# Minibinder design against an MmcQ/YjbR family DNA-binding protein

The target was an MmcQ/YjbR family DNA-binding protein from Actinomycetes.

Target sequence: MNDEDRPAVRDEGIPTSGYEEMTTSGDENTPVMSDELLWNTVKETAEQLPAAELYPFSFEWDAARVKGKWFMISTVRDQRIVNLKADPQDVLSLSADFPSISPGYHMNKKHWITIAPGEAVTVGLVRELVKQSYALVVETLPKREQPVDPHSYLQ

Starting binder sequence: MNKFKLTKESIKLIERLEPFIDEYDKYGDDDDDDNEMLSLLEQAAKVIEESKDEPFIEIMRKLFDSDKSFYEILKYAYILLQILYNKYMSQ

Modelled complex:
């Protein structure tokens, strides 16, 4: 039944109809988040956030900030790791629920998480966590300097 | 690469770092002030990179590749800045 189980080009042969684009937006037929997908998701999300600046930080680290305040900092070790701000309660719950999420590596472990490639971490979750980190940081800005209402991102 | 400007930038940064490190050692984990720590670290790293002192730059690279926290790295950078400042003042 499945002649497309032959060679590795199956993803290339998958029709690009609207059905597959709609069904794969959050999970790319890959239940395990890869290095490349993690980093591309973070970069794409951060680049679209108003007034956000994604740039090389120092010594092979990457960072994103808004109005001089950091909401993402990342590097590659054996694999890509991404640090994001989170409410302390969310740091605890995410770290407990996701093996690939831990309290911030190199960062304040009360207010930051670290995301690594792995199971259960989806594109949709990563996008949401980047947006929430950005919103937490924007909330600390004087209201007249806020590029957006941060509560539009915070639940 | 102007050694005089590097010396002035180093002492300005050292003067900002001293009170920050003193307060952070006392109150740091209870305070959500990672922005100032990251800002100072970025500035310290930039001064050290612009010094073109390859041994210092390699020390910084190894620190950033280690499992040390950014705050620990900042404290090492503070020491390196003091050494850099004294090196150029003695010339």
């Amino acid at each position: 039944m499945n002649d497309e189980d032959r060679p590795a080009v199956r993803d290339e042969g998958i029709p690009t109809s609207g059905y597959e684009e709609m069904t794969t937006s959050g999970d790319e037929n890959t239940p395990v988040m890869s290095d490349e997908l993690l980093w591309n998701t973070v970069k794409e999300t951060a680049e679209q956030l108003p007034a956000a600046e994604l740039y090389p930080f120092s010594f092979e680290w990457d960072a994103a900030r808004v109005k001089g305040k950091w909401f993402m900092i990342s590097t590659v070790r054996d694999q890509r790791i991404v640090n994001l701000k989170a409410d302390p309660q969310d740091v605890l719950s995410l770290s407990a629920d996701f093996p690939s999420i831990s309290p911030g590596y190199h960062m304040n472990k009360k207010h930051w998480i670290t995301i690594a490639p792995g199971e259960a971490v989806t594109v949709g979750l990563v996008r949401e966590l980047v947006k929430q980190s950005y919103a937490l940081v924007v909330e600390t800005l004087p209201k007249r300097e806020q590029p957006v209402d941060p509560h539009s991102y915070l639940q | 690469m102007n050694k005089f400007k590097l010396t002035k930038e180093s002492i300005k940064l050292i003067e900002r770092l001293e009170p920050f490190i003193d307060e952070y050692d006392k109150y740091g984990d209870d305070d959500d002030d990672d922005n100032e720590m990251l800002s100072l670290l970025e500035q310290a790293a930039k001064v050290i990179e612009e010094s073109k002192d390859e041994p210092f730059i390699e020390i910084m690279r190894k620190l950033f590749d280690s499992d040390k926290s950014f705050y620990e790295i900042l404290k090492y950078a503070y020491i390196l800045l003091q050494i850099l400042y004294n090196k150029y003042m003695s010339q």

All structures and effects described here come from computational prediction rather than measurement.

Candidate 1. F64L replaced a ring in binder helix 3 that lay against the target's Ser58, Phe59 and Trp61. Predicted binding was unchanged, so the starting design remained the incumbent. Leu64 kept the Phe59 contact, and its backbone hydrogen bonds moved from target Trp61 and Arg77 to Tyr105 and His106. A smaller hydrophobic side chain apparently sufficed.

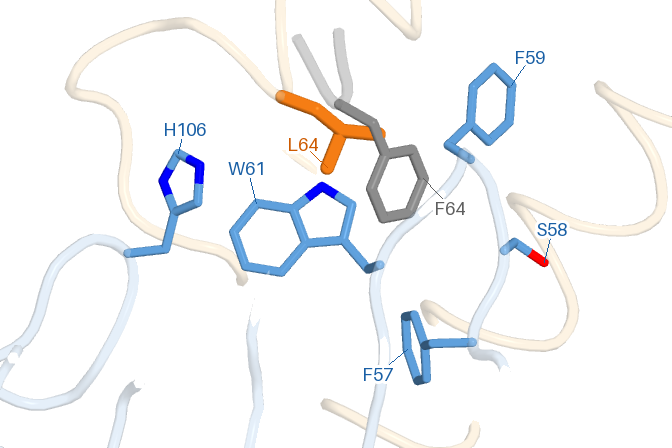
F64L beside target Phe59 and Trp61, with the old side chain in gray, the new one in orange and target residues in blue. Each close-up shows one of several predicted models, with close polar atoms joined by dashes; the text goes by what most predictions agree on, which may be fewer bonds.

Candidate 2. E49R reversed the charge of a helix 2 residue resting on target Phe59. The mutation was predicted to be tolerated, without gain, and was not kept. Arg49 rested on the same ring, suggesting that charge mattered little there.

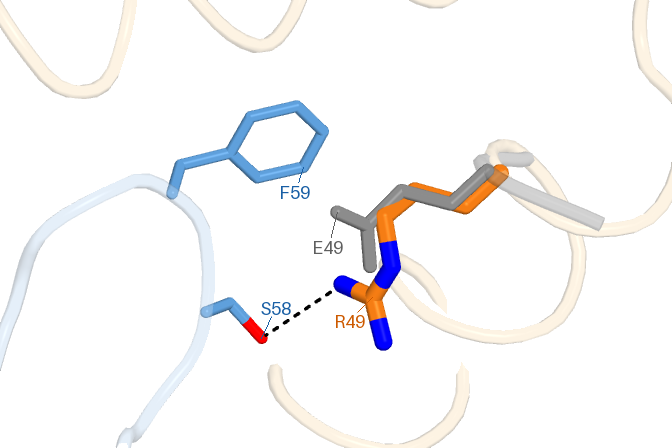
E49R near target Ser58 and Phe59.

Candidate 3. D33S/E42I altered helix 2. Asp33 had no stable target contact, while Glu42 lay against target Tyr55 and Phe57, hydrogen-bonding to Tyr55 and forming a salt bridge with Arg65. The pair was predicted to stabilize the complex and became the incumbent. Ser33 stayed clear of the target, and Ile42 gave up the polar bonds to settle against target Phe57 and Trp70. A branched hydrocarbon plausibly suited this aromatic patch better than a carboxylate, although neither mutation was tested alone.

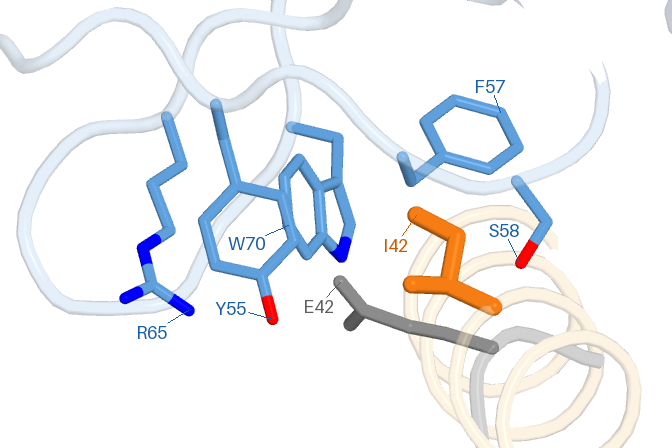
E42I among target Tyr55, Phe57, Arg65 and Trp70.

Candidate 4. F70Y added a hydroxyl to a helix 4 ring that nestled among target Trp61, Ile73, His106 and Met107 and shared a backbone hydrogen bond with His106. The modelled interaction got much weaker, and the mutation was rejected. Tyr70 retained all those contacts, so they did not explain the loss. The site may have been unable to accommodate a polar group on the ring.

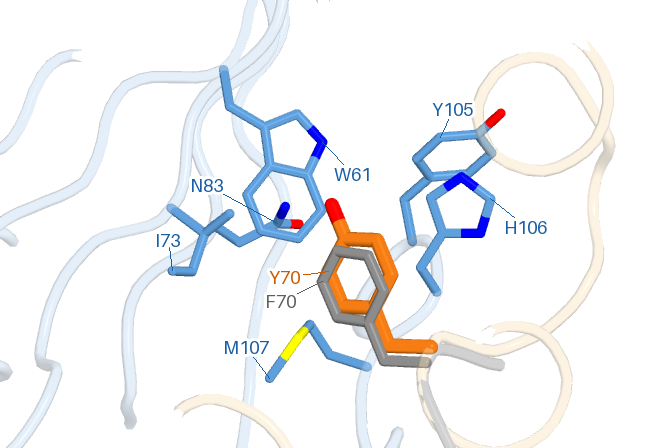
F70Y with target Trp61, Ile73, His106 and Met107.

Candidate 5. N35G/K68R changed Asn35 in helix 2, which touched target Lys69 and Trp70 and hydrogen-bonded to the Trp70 backbone, and loop residue Lys68, whose backbone bonded to target His106. Predicted binding was reduced, and the incumbent stayed. Arg68 preserved the backbone bond, but Gly35 only grazed Trp70. Losing the asparagine's contacts, with glycine perhaps also loosening the helix, was the likelier cause, though it was not isolated.

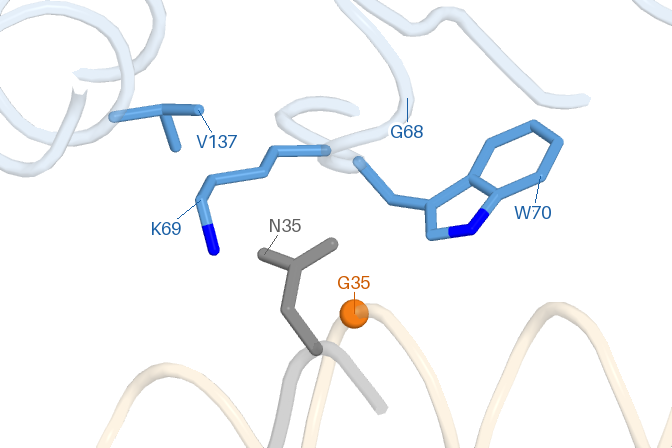
N35G near target Lys69 and Trp70.

Candidate 6. E49N/D67M removed two negative charges. In the incumbent, Glu49 touched and hydrogen-bonded to target Ser58, and loop residue Asp67 brushed target Tyr105. The combination was predicted to destabilize the complex and was dropped. Asn49 lay against Ser58 and Phe59 without the hydrogen bond, Met67 scarcely reached target His106, and the nearby binder backbone lost bonds to target Arg77 and His106. Since position 49 had accepted arginine, a disturbed loop seemed plausible, but the two effects could not be separated.

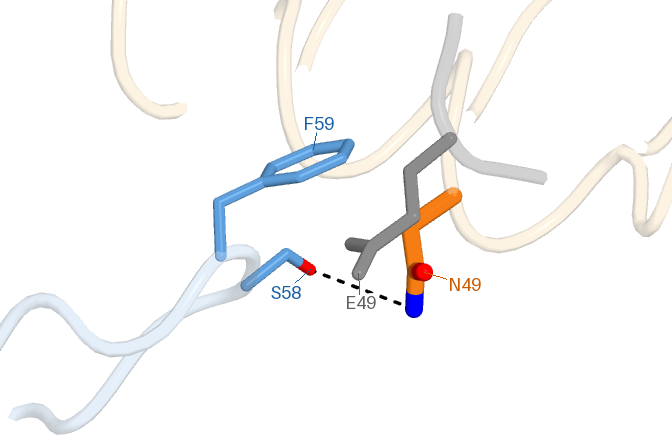
E49N beside target Ser58 and Phe59.

Candidate 7. D34N/E49D modified two helix 2 residues, Asp34, hydrogen-bonded to target Asn108, and Glu49, hydrogen-bonded to target Ser58. The modelled interaction was about as strong as before, and neither mutation was carried forward. Asn34 only skimmed target Asn108 and Trp112, while Asp49 touched Ser58 and Phe59. Both original bonds seemed dispensable, perhaps because water could replace them.

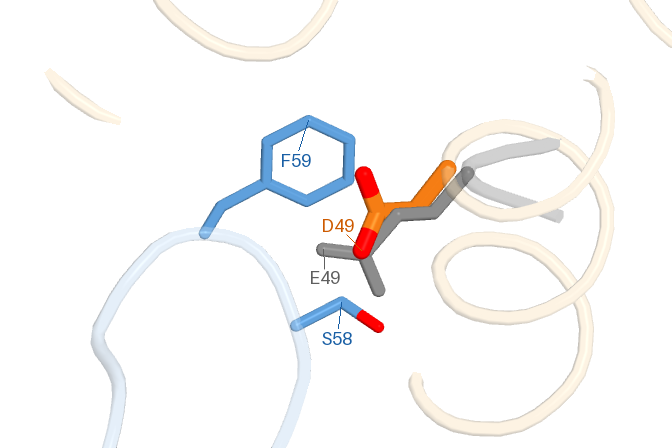
E49D beside target Ser58 and Phe59.

Candidate 8. D65F put a ring at the end of helix 3, where Asp65 had only a backbone hydrogen bond to target Arg77. Predicted binding was essentially unchanged, leaving the incumbent in place. Phe65 kept that bond and added packing against target Trp61, Thr75 and Arg77. Why the extra contact brought no benefit was unclear.

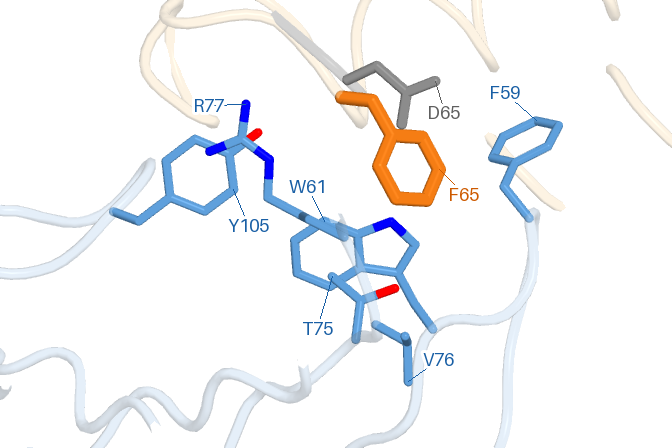
D65F with target Trp61, Thr75 and Arg77.

Candidate 9. F64M replaced the ring that, in the incumbent, contacted target Phe57, Phe59 and Trp61. The mutation was predicted to be neutral and was not adopted. Met64 packed only against Trp61 but preserved the backbone bonds to target Tyr105 and His106. As with leucine, a nonaromatic hydrophobic residue appeared adequate.

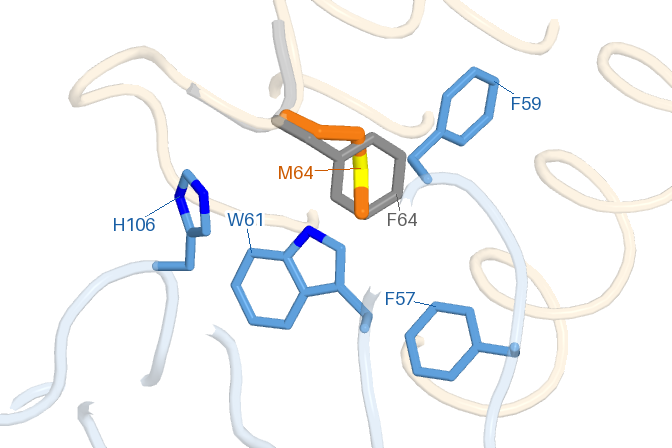
F64M near target Phe57, Phe59 and Trp61.

Candidate 10. F64W/F70H exchanged two binder phenylalanines, Phe64 on target Phe57, Phe59 and Trp61, and Phe70 among target Trp61, Ile73, His106 and Met107. This was predicted to be severely damaging, and the incumbent was retained. Trp64 lost Phe57, and His70 lost Ile73. A polar ring at position 70 may again have been unsuitable, but the bulk of tryptophan could also have contributed.

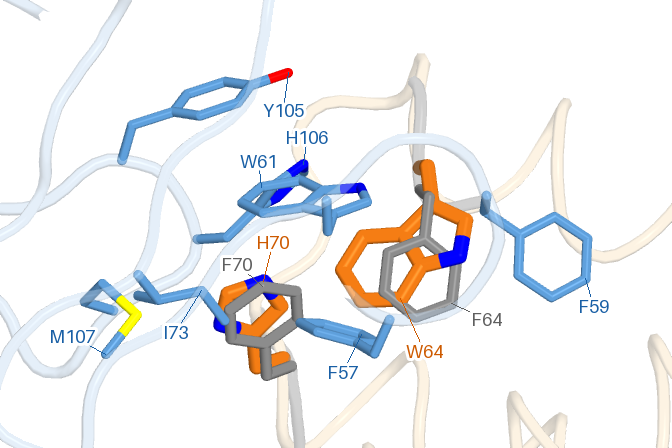
F64W/F70H with target Phe57, Phe59, Trp61, Ile73, His106 and Met107.

Candidate 11. D32E lengthened an acidic side chain in helix 2 that made only slight contact with target Thr140. Predicted binding stayed about level, so Asp32 was kept. Glu32 found no lasting partner, consistent with a peripheral position where the same charge served equally well.

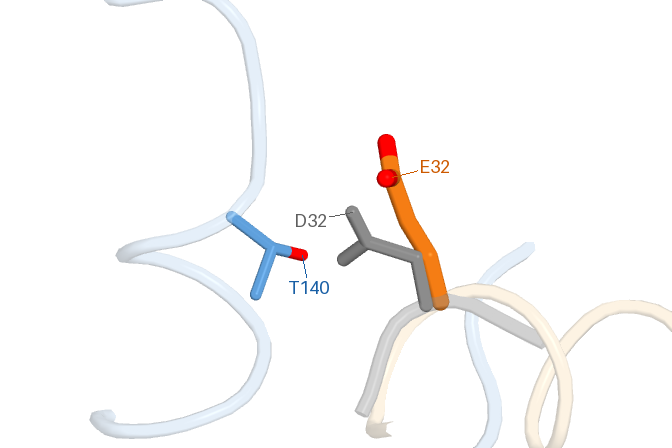
D32E near target Thr140.

Candidate 12. K68L removed the charge from the loop residue whose backbone hydrogen-bonded to target His106. The change was predicted to be tolerated but did not displace the incumbent. Leu68 made the same bond, as arginine had, suggesting that this position worked through its main chain.

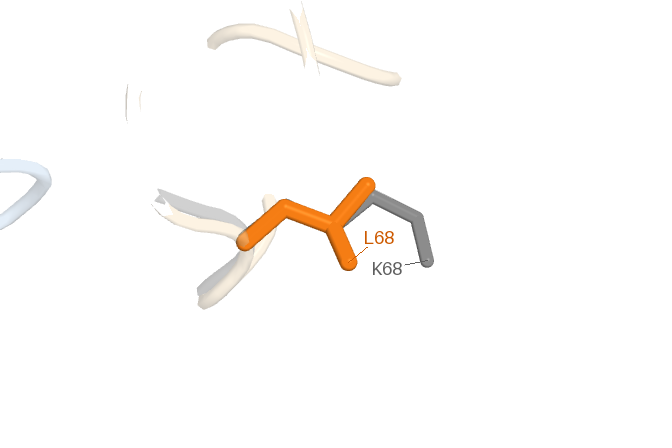
K68L, with no target residue close enough to be drawn.

Candidate 13. D29Y introduced an aromatic ring into the loop before helix 2, where Asp29 had a backbone hydrogen bond to target Asn108. The modelled interaction got stronger, and this candidate became the incumbent. Tyr29 packed against target Asn108 and His111 and hydrogen-bonded to Lys85. Binder Asp32 also gained a salt bridge to target Lys69, while binder Asp34 left Asn108. Tyrosine probably suited this polar edge by offering both a flat packing surface and a hydroxyl.

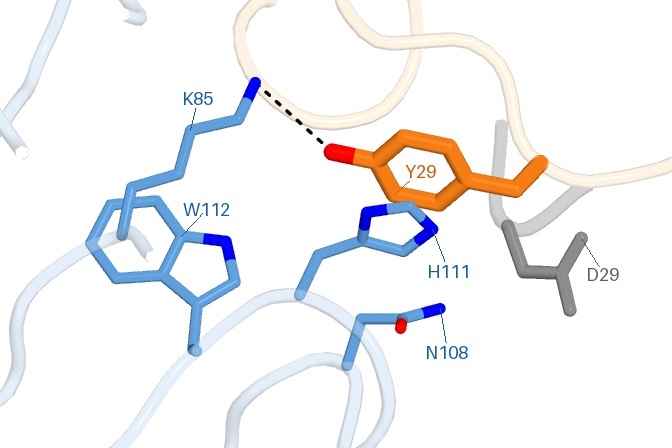
D29Y with target Lys85, Asn108 and His111.

Candidate 14. F64W/S69H enlarged Phe64, which sat on target Phe57, Phe59 and Trp61, and loop residue Ser69, which lightly touched target His106. Predicted binding was sharply reduced, and the pair was discarded. Trp64 left the aromatic patch for His106, and His69 lay against target His106 and Met107. Tryptophan had now appeared in two large losses, hinting that it was too bulky, but it was never tested alone.

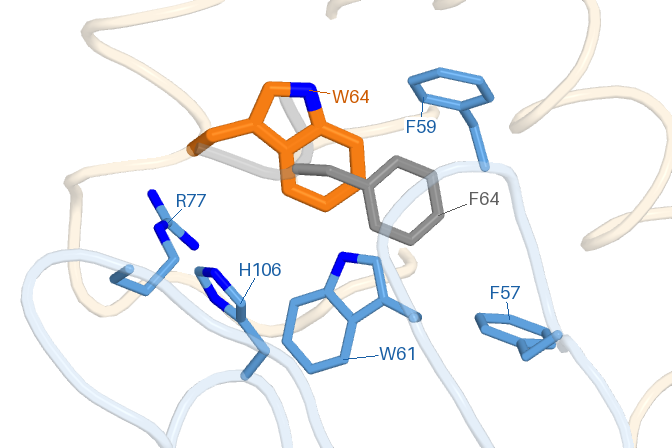
F64W with target Phe57, Phe59, Trp61 and His106.

Candidate 15. E49G/S66G removed the side chains of Glu49, which hydrogen-bonded to target Ser58 and touched Phe59, and loop residue Ser66, whose backbone bonded to target Tyr105. The pair was predicted to leave the stability of the complex about the same and was not kept. Gly49 made only marginal contact with Phe59, and Gly66 retained the backbone bond. Neither side chain appeared essential.

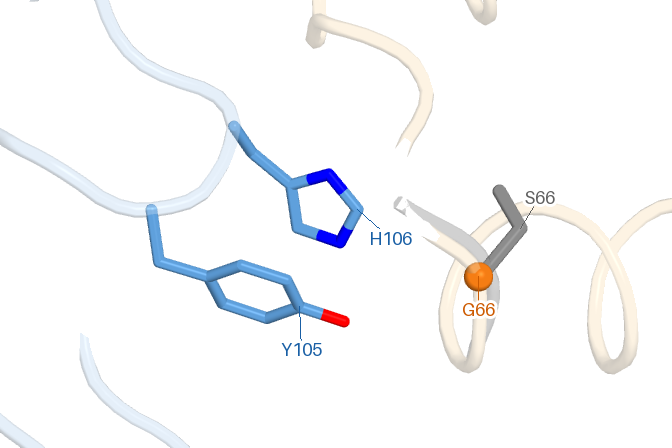
S66G beside target Tyr105 and His106.

The best design overall was candidate 13, carrying D29Y/D33S/E42I. Its predicted binding was greatly improved over the starting design, and its interface was modelled with confidence.

Final binder sequence: MNKFKLTKESIKLIERLEPFIDEYDKYGYDDDSDNEMLSLLIQAAKVIEESKDEPFIEIMRKLFDSDKSFYEILKYAYILLQILYNKYMSQ

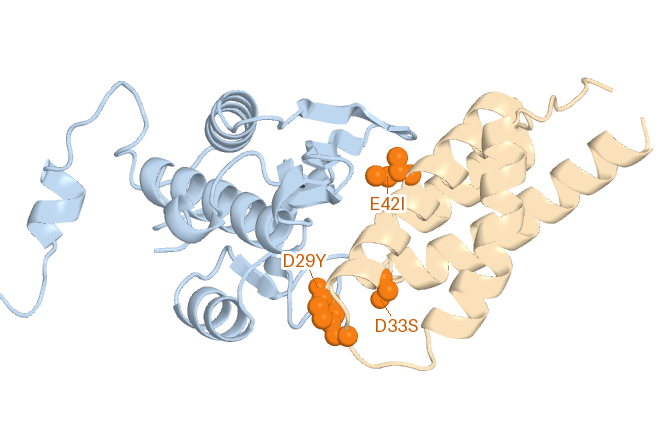
The final complex, with the target in pale blue, the binder in pale orange and side chains that differ from the start as orange spheres.

Overall, the predictions favored hydrophobic cover for the target's aromatic surface. That meant phenylalanine at binder position 70 against target Trp61, Ile73, His106 and Met107, and phenylalanine, leucine or methionine at position 64. Isoleucine at 42, introduced together with Ser33, lay on target Tyr55, Phe57 and Trp70, while the unmutated Leu38 covered target Trp70, Met107 and Trp112.

At the polar edge, the predictions favored tyrosine at binder position 29, reaching target Lys85, Asn108 and His111, and probably asparagine at 35 for its bond to the target's Trp70 backbone. Binder positions 65, 66 and 68 held target Arg77, Tyr105 and His106 through the main chain and accepted other side chains, as did position 49.

The clearest thing to avoid was tyrosine at binder position 70. The predictions also argued against F70H, F64W, S69H, N35G and D67M, although each of these was seen only alongside another mutation.